# Interface substitutions in a minibinder against an Omnitrophica four helix bundle protein

The target is a four helix bundle protein from an Omnitrophica bacterium.

Target sequence: MLEDEPRYRRLVVWKKAHKNALILIALIKDCSSRYGRIIDQCLGCVTSVGANIAEGNESAAPKQKESYFQIALNSAYELDNWLQVLKDTEIIPDKEKISIIEKENIEVIKILCKIVKSLRF

Starting binder sequence: SEEEEIEEEVEEIIEELKEEIKGLLSEKSKEKIIEMLEDVKGADSEEAKIIFDELIEVNKSDFKYLSVKGKKKVAKALKKAIKKIIEIKQ

A model of the two together, with the target as the first chain:
Amino acid sequence: MLEDEPRYRRLVVWKKAHKNALILIALIKDCSSRYGRIIDQCLGCVTSVGANIAEGNESAAPKQKESYFQIALNSAYELDNWLQVLKDTEIIPDKEKISIIEKENIEVIKILCKIVKSLRF
Amino acid sequence: SEEEEIEEEVEEIIEELKEEIKGLLSEKSKEKIIEMLEDVKGADSEEAKIIFDELIEVNKSDFKYLSVKGKKKVAKALKKAIKKIIEIKQ
Repeated sequence: MLEDEPRYRRLVVWKKAHKNALILIALIKDCSSRYGRIIDQCLGCVTSVGANIAEGNESAAPKQKESYFQIALNSAYELDNWLQVLKDTEIIPDKEKISIIEKENIEVIKILCKIVKSLRF
Repeated sequence: SEEEEIEEEVEEIIEELKEEIKGLLSEKSKEKIIEMLEDVKGADSEEAKIIFDELIEVNKSDFKYLSVKGKKKVAKALKKAIKKIIEIKQ
């Protein structure tokens, strides 16, 4: 039964991206609607990381596979930018959880860089 | 220096791996595996294992194993090589 599941679920990098998305979604539930545009950007990039990892891993065409993993990497860099904004403002008070996401996202970026390099070989 | 000694040990492990997988993979698959192993040699031991395993999984469809026995021998050789690299960096 587990062997019938999509292979992207086995990837440590996907699991980390997925967990980061869940933590951030939980954090924004109580945010003021006045910050909605910033929150929309954060949600877009944090969910885009995992989505593009999943599409990339399951792509059969090597060129598309590389492209999806590159988009995931770009989204992870954009997420880092927004995490600094969140750390430097009062939009989300729980700075400890923001730091957890930030640290995990650095590991996601490291792994994605290596993956993209390997796909260009 | 210690860094130079570590790099020499990693190079020896890679050469041993090349010999162990000789004739078990297509040349392209062999070259790709070697490059991926070299790419993780700079990471700490825990990180190197995680990254190498991810690289193998993502690139799994690119490997041209020459036989079922070859696939098993390659898996054993890779496990041995990464274990040795991890032990150097501890």

Every structure and binding outcome described here comes from computation rather than experiment.

## Trial 1: E47P + E54K + K60E

The E47P + E54K + K60E variant is predicted to bind far more weakly than the starting sequence. It cannot be placed reliably on the target. Originally, binder E54 hydrogen-bonds to the backbone of target V12 and V13, and binder E47 forms a salt bridge with target K110. A lysine side chain cannot accept hydrogen bonds, and proline may distort binder helix 3, so either could contribute. The substitutions are dropped.

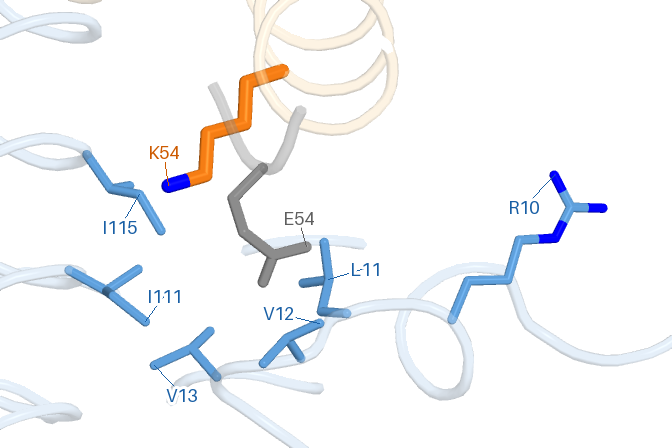
E54K overlaid on the parent pose near target L11, V12 and V13, with the old side chain gray, the new one orange and target residues blue. The close-ups each come from a single predicted structure, whose polar contacts are dashed; the discussion ignores those that don't recur across predictions.

## Trial 2: I51W + E54S + L55E

The predicted effect of I51W + E54S + L55E on affinity is strongly detrimental. No dependable binding geometry emerges. In the parent sequence, I51 and L55 lie against target K114, and L55 also meets target I115. Tryptophan may crowd this patch, glutamate brings charge to a nonpolar contact, and serine is probably too short to reach the target backbone. None is kept.

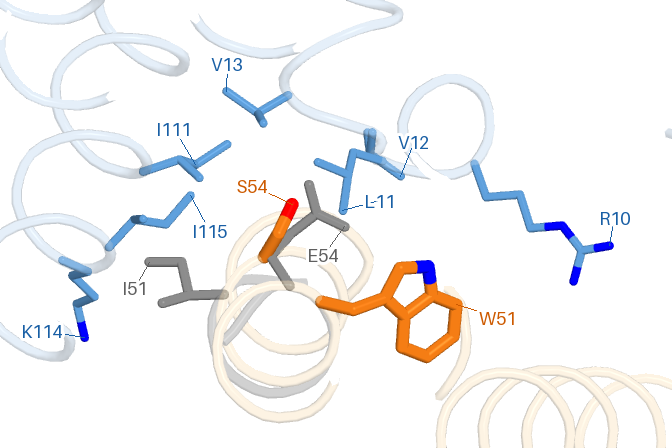
E54S and I51W with target V12, V13, I111, K114 and I115.

## Trial 3: E31L + D39T + E47K

With E31L + D39T + E47K present, the binder's hold is expected to loosen greatly. Its placement becomes uncertain. In the parent sequence, E31 touches target F121, while D39 and E47 form salt bridges to target K114, K117 and K110. Removing both bridging acids while adding a lysine plausibly creates repulsion along this basic surface. The starting sequence stays.

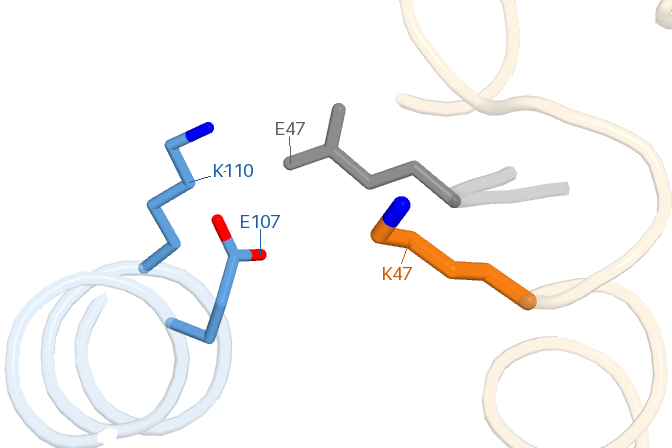
E47K overlaid on the parent pose beside target E107 and K110.

## Trial 4: D39L + K64E

Consider D39L + K64E, which is predicted to help binding. On binder helix 2, D39L gives up salt bridges to target K114 and K117, but keeps a backbone hydrogen bond to K114 and lies against K117 and S118. Leucine may suit the hydrocarbon portion of the target lysine. Binder position 64 makes no lasting contact, although its charge reversal could favor a basic surface from a distance. Their contributions cannot be separated, and both are carried forward.

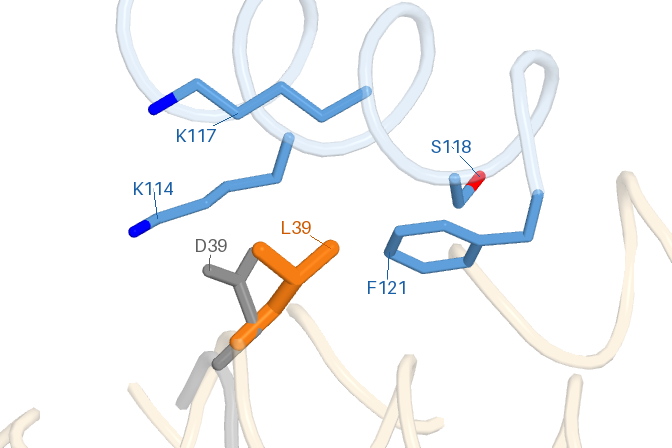
D39L with target K114, K117, S118 and F121.

## Trial 5: L17I + E35H + A43S

The L17I + E35H + A43S variant is a stronger predicted binder than the parent sequence. Binder H35 meets target F121 as the glutamate did, perhaps with a better fit between rings. Binder S43 grazes target K114, and binder I17 has no persistent target contact. Binder E31 also regains a contact with target F121 lost in trial 4. No substitution is tested alone, and all three join the parent sequence.

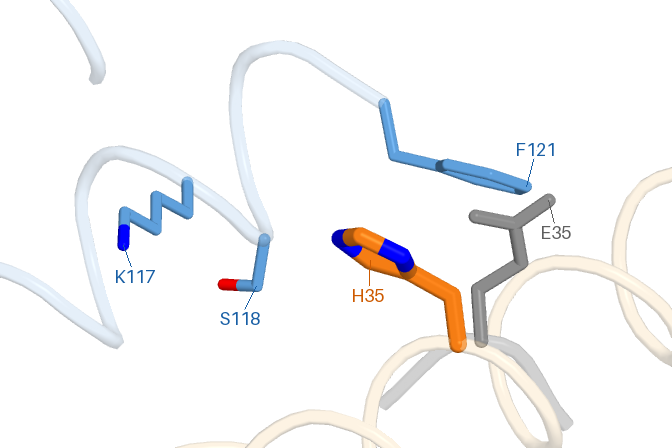
E35H with target K117, S118 and F121.

## Trial 6: V58L + N59F

The computed effect of V58L + N59F on affinity is severely detrimental. Binder V58 sits among target L11, F69, I115 and L119, and the longer leucine loses contact with L11. Binder F59 rests against target S118 and L119 but cannot make asparagine's hydrogen bond to S118. Added hydrophobic bulk appears to be a poor exchange for the original fit and polar pairing. Both substitutions are discarded.

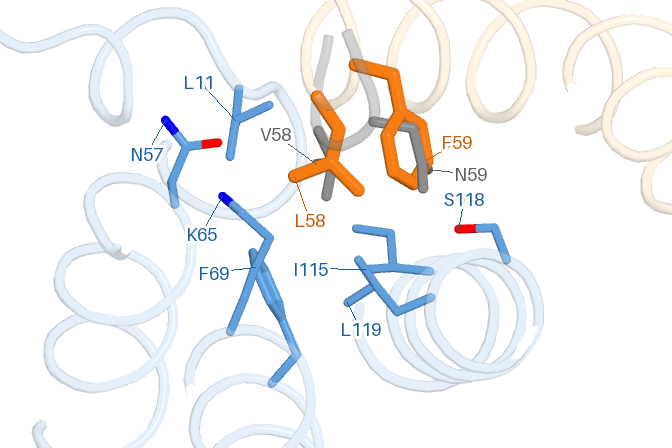
V58L and N59F with target L11, F69, I115, S118 and L119.

## Trial 7: L39F + E47K + V58F

With L39F + E47K + V58F in place, the modelled hold on the target loosens sharply. The complex has no trustworthy arrangement, so only the old contacts offer clues. Phenylalanine may be too large for the hydrophobic site around binder V58, and E47K again puts a positive charge opposite target K110. The part played by L39F is unresolved, and the parent sequence stands.

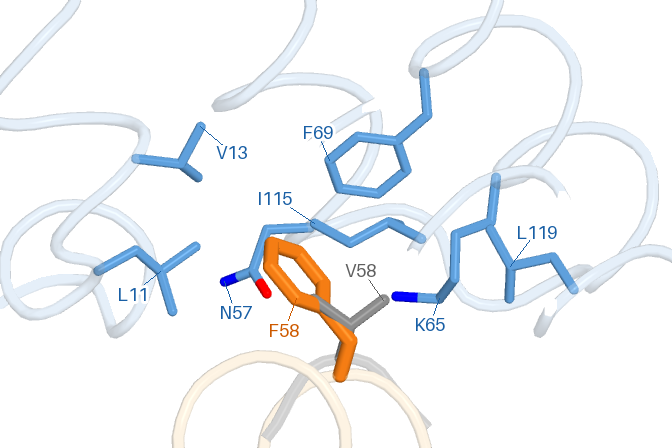
V58F with target L11, F69, I115 and L119.

## Trial 8: H35W + N59T

Next comes H35W + N59T, which is predicted to hurt binding greatly. Binder W35 keeps the contact with target F121 and adds a hydrogen bond to the backbone of target K117. Binder T59, however, only brushes target S118 and L119, and binder K60 approaches the like charge of target R10. As in trial 6, losing the asparagine's hydrogen bond is a plausible cost. Neither substitution is retained.

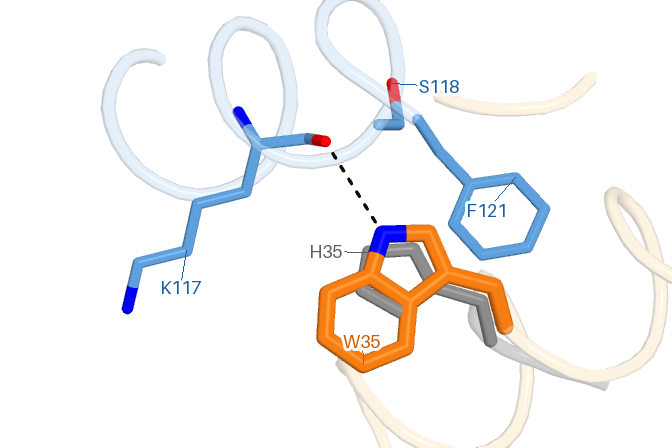
H35W with target K117, S118 and F121.

## Trial 9: K30Q + H35E + S43A

The K30Q + H35E + S43A variant is computed to bind much more weakly than the parent sequence. Binder E35 still touches target F121, but binder position 43 loses its faint contact with target K114, and binder E47 loses its salt bridge to target K110. Two substitutions from trial 5 are reversed here, suggesting that H35, S43 or both are useful. K30Q makes no lasting contact but could also contribute. The parent sequence is unchanged.

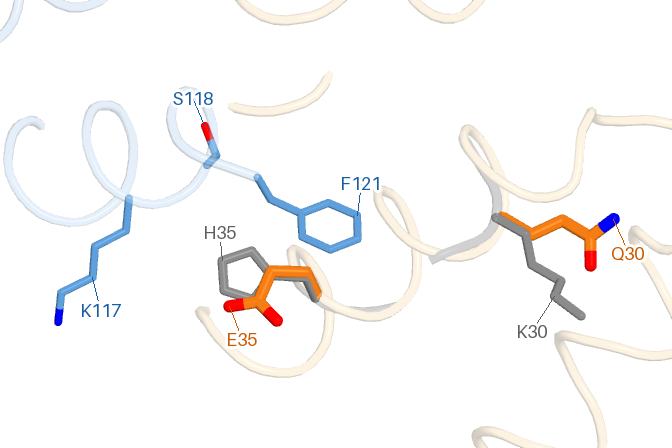
H35E and K30Q, shown with target K117, S118 and F121.

## Trial 10: E31D + I50L + E57V

For E31D + I50L + E57V, the expected effect on affinity is strongly detrimental. Binder D31 still meets target F121, and binder L50 reaches target I111 as well as V12. Binder V57 stays against target L11 but cannot form glutamate's salt bridge with target R7. That lost charge pair is the most visible explanation, though it is not isolated. All three are dropped.

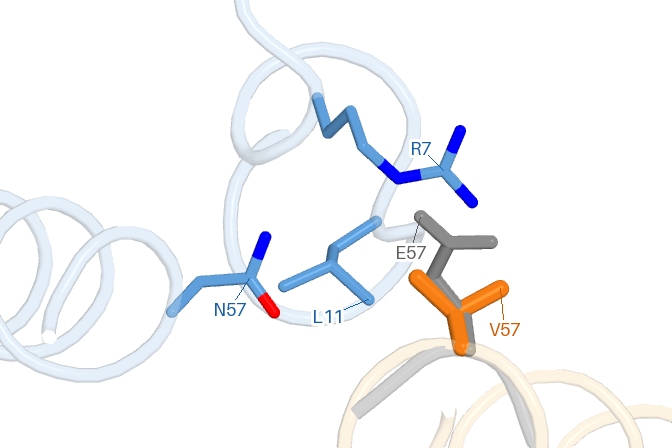
E57V with target R7, L11 and N57.

## Trial 11: K32I + H35L

When K32I + H35L is present, the binder's grip is predicted to slacken greatly. Both new side chains touch target F121, and L35 also reaches target K117 and S118. Binder L39 loses those two contacts and its backbone hydrogen bond, instead lying against target K114. The leucines may compete for one surface, so the added hydrophobicity mainly redistributes contacts. The pair is not kept.

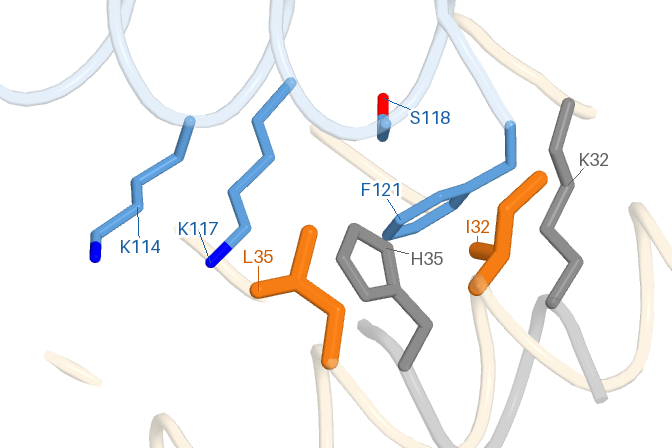
H35L and K32I with target K114, K117, S118 and F121.

## Trial 12: E31F + K32L + E54W

Consider E31F + K32L + E54W, which is computed to impair binding severely. No reliable complex is obtained. Tryptophan is much bulkier than binder E54 and lacks the oxygens that can accept hydrogen bonds from the backbone of target V12 and V13. Any effect of the new hydrophobic residues near target F121 cannot be distinguished. The parent sequence is retained.

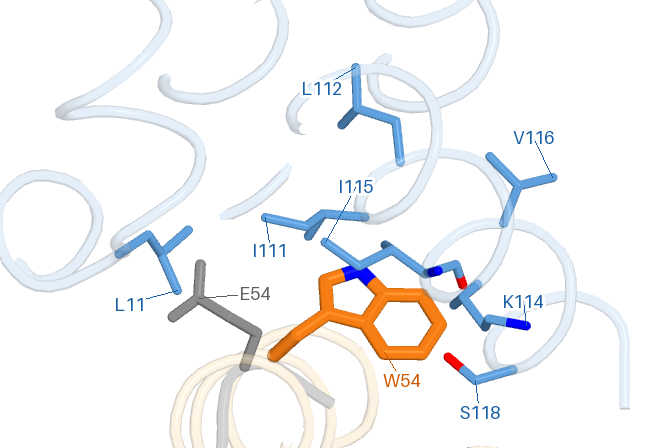
E54W overlaid on the parent pose with target L11, I111, K114 and I115.

## Trial 13: K32Q + E54F

The K32Q + E54F variant is a far weaker predicted binder than the parent sequence. Its position on the target is undetermined. Although binder E54 lies among nonpolar target L11, V12 and I111, phenylalanine cannot supply its hydrogen bonds to the target backbone. This probably matters more than replacing binder K32 beside target F121. Neither substitution is carried forward.

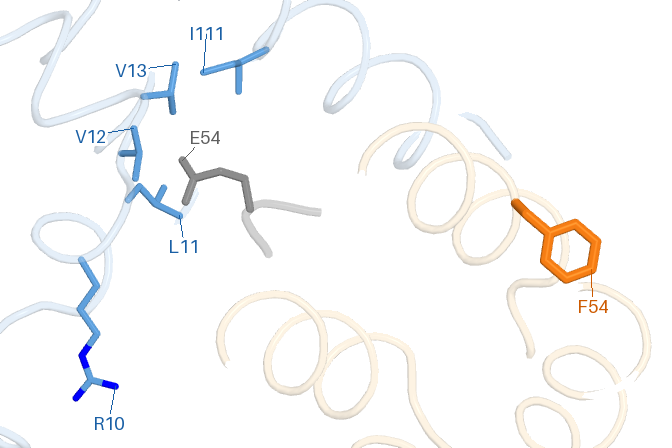
E54F overlaid on the parent pose with target L11, V12, V13 and I111.

## Trial 14: E31D + E54Q + E57R

The modelled effect of E31D + E54Q + E57R on affinity is highly detrimental. The new contacts cannot be assigned with confidence. Binder R57 replaces the salt-bridge partner of target R7 with a like charge, while E54Q removes another negative charge nearby. Trial 10 also loses E57, but both variants carry E31D, so the cause remains ambiguous. The set is discarded.

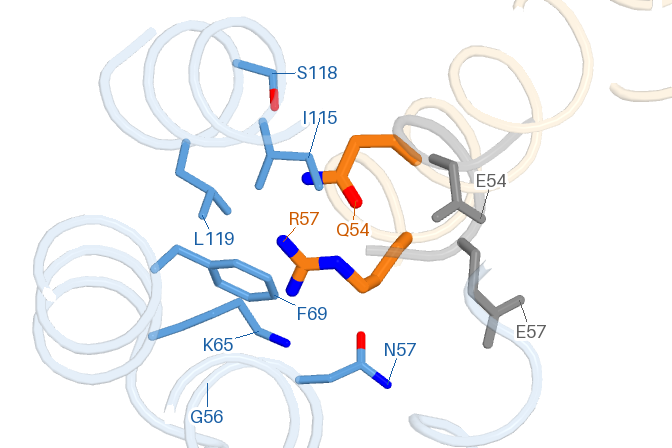
E54Q and E57R overlaid on the parent pose with target N57, K65, F69 and I115.

## Trial 15: E3K + K30L + I82Q

With E3K + K30L + I82Q present, the binder's hold is expected to tighten. These positions, on binder helices 1, 2 and 4, make no persistent target contact before or after, so direct contacts do not explain the gain. Elsewhere, binder K32 and H35 gain hydrogen bonds to the backbone of target S118 and K117, respectively. Binder L39 trades its hydrogen bond to target K114 for packing, and binder E47 loses both its salt bridge to target K110 and its proximity to target E107. The binder may sit slightly differently. All three substitutions enter the parent sequence.

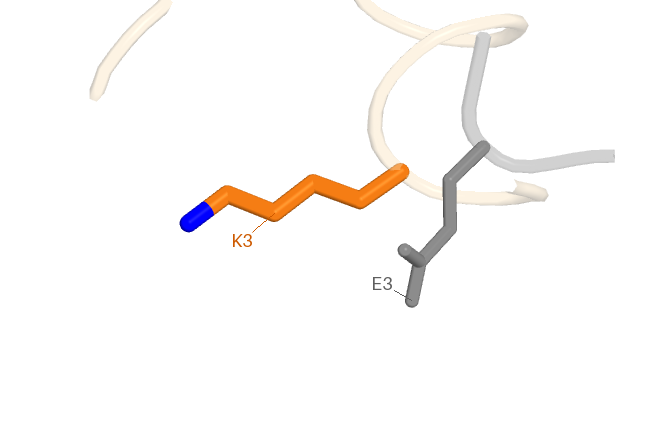
E3K, with no target residue near enough to be drawn.

## Trial 16: S43D + E54Q + L55V

Next comes S43D + E54Q + L55V, which is predicted to hurt binding greatly. Binder Q54 preserves the hydrogen bonds to target V12 and V13, and binder V55 still meets target K114 and I115. Binder D43 gains a salt bridge to target K114, while binder E47 replaces D44 as the partner of target K110. These contacts do not readily explain so large a loss. Weaker hydrogen bonds from a neutral amide or looser packing by valine may contribute. The substitutions are dropped.

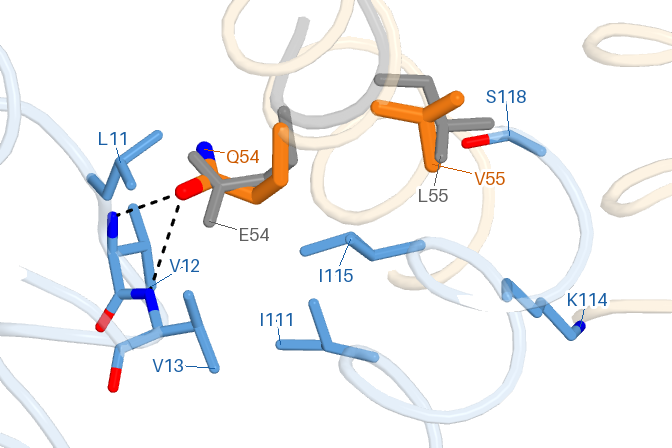
E54Q and L55V with target L11, V12, V13, K114 and I115.

## The resulting design and the target's preferences

The best design comes from trial 15 and is predicted to bind far better than the start, with a confidently modelled interface. It carries E3K + L17I + K30L + E35H + D39L + A43S + K64E + I82Q.

Final sequence: SEKEEIEEEVEEIIEEIKEEIKGLLSEKSLEKIIHMLELVKGSDSEEAKIIFDELIEVNKSDFEYLSVKGKKKVAKALKKAQKKIIEIKQ

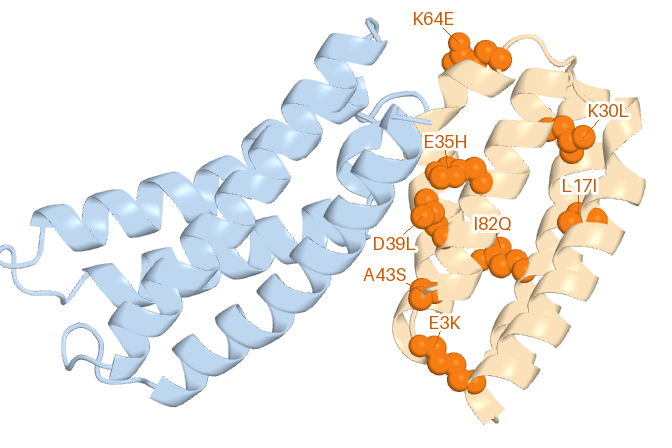
The final complex, with the target pale blue, the binder pale orange and side chains that differ from the start as orange spheres.

Because every trial combines substitutions, preferences at single positions are inferences. On binder helix 3, the predictions favor glutamate at 54, facing the backbone of target V12 and V13. Every variant replacing it fares much worse, even with glutamine. Around it they favor aliphatic I50, I51, L55 and a compact V58 against the surface formed by target L11, V12, F69, I111, I115 and L119. Binder N59 supplies a hydrogen bond to target S118, and binder acids D44, E47 and E57 pair with target K110, K114 and R7, respectively.

On binder helix 2, the predictions favor leucine at 39 against target K114, K117 and S118, with E31, K32 and H35 around target F121. They disfavor positive charge at binder positions 47, 54 and 57, larger side chains at 58, and loss of the hydrogen bond at 59. Extra hydrophobic bulk is best avoided where it would displace the polar contacts of helix 3.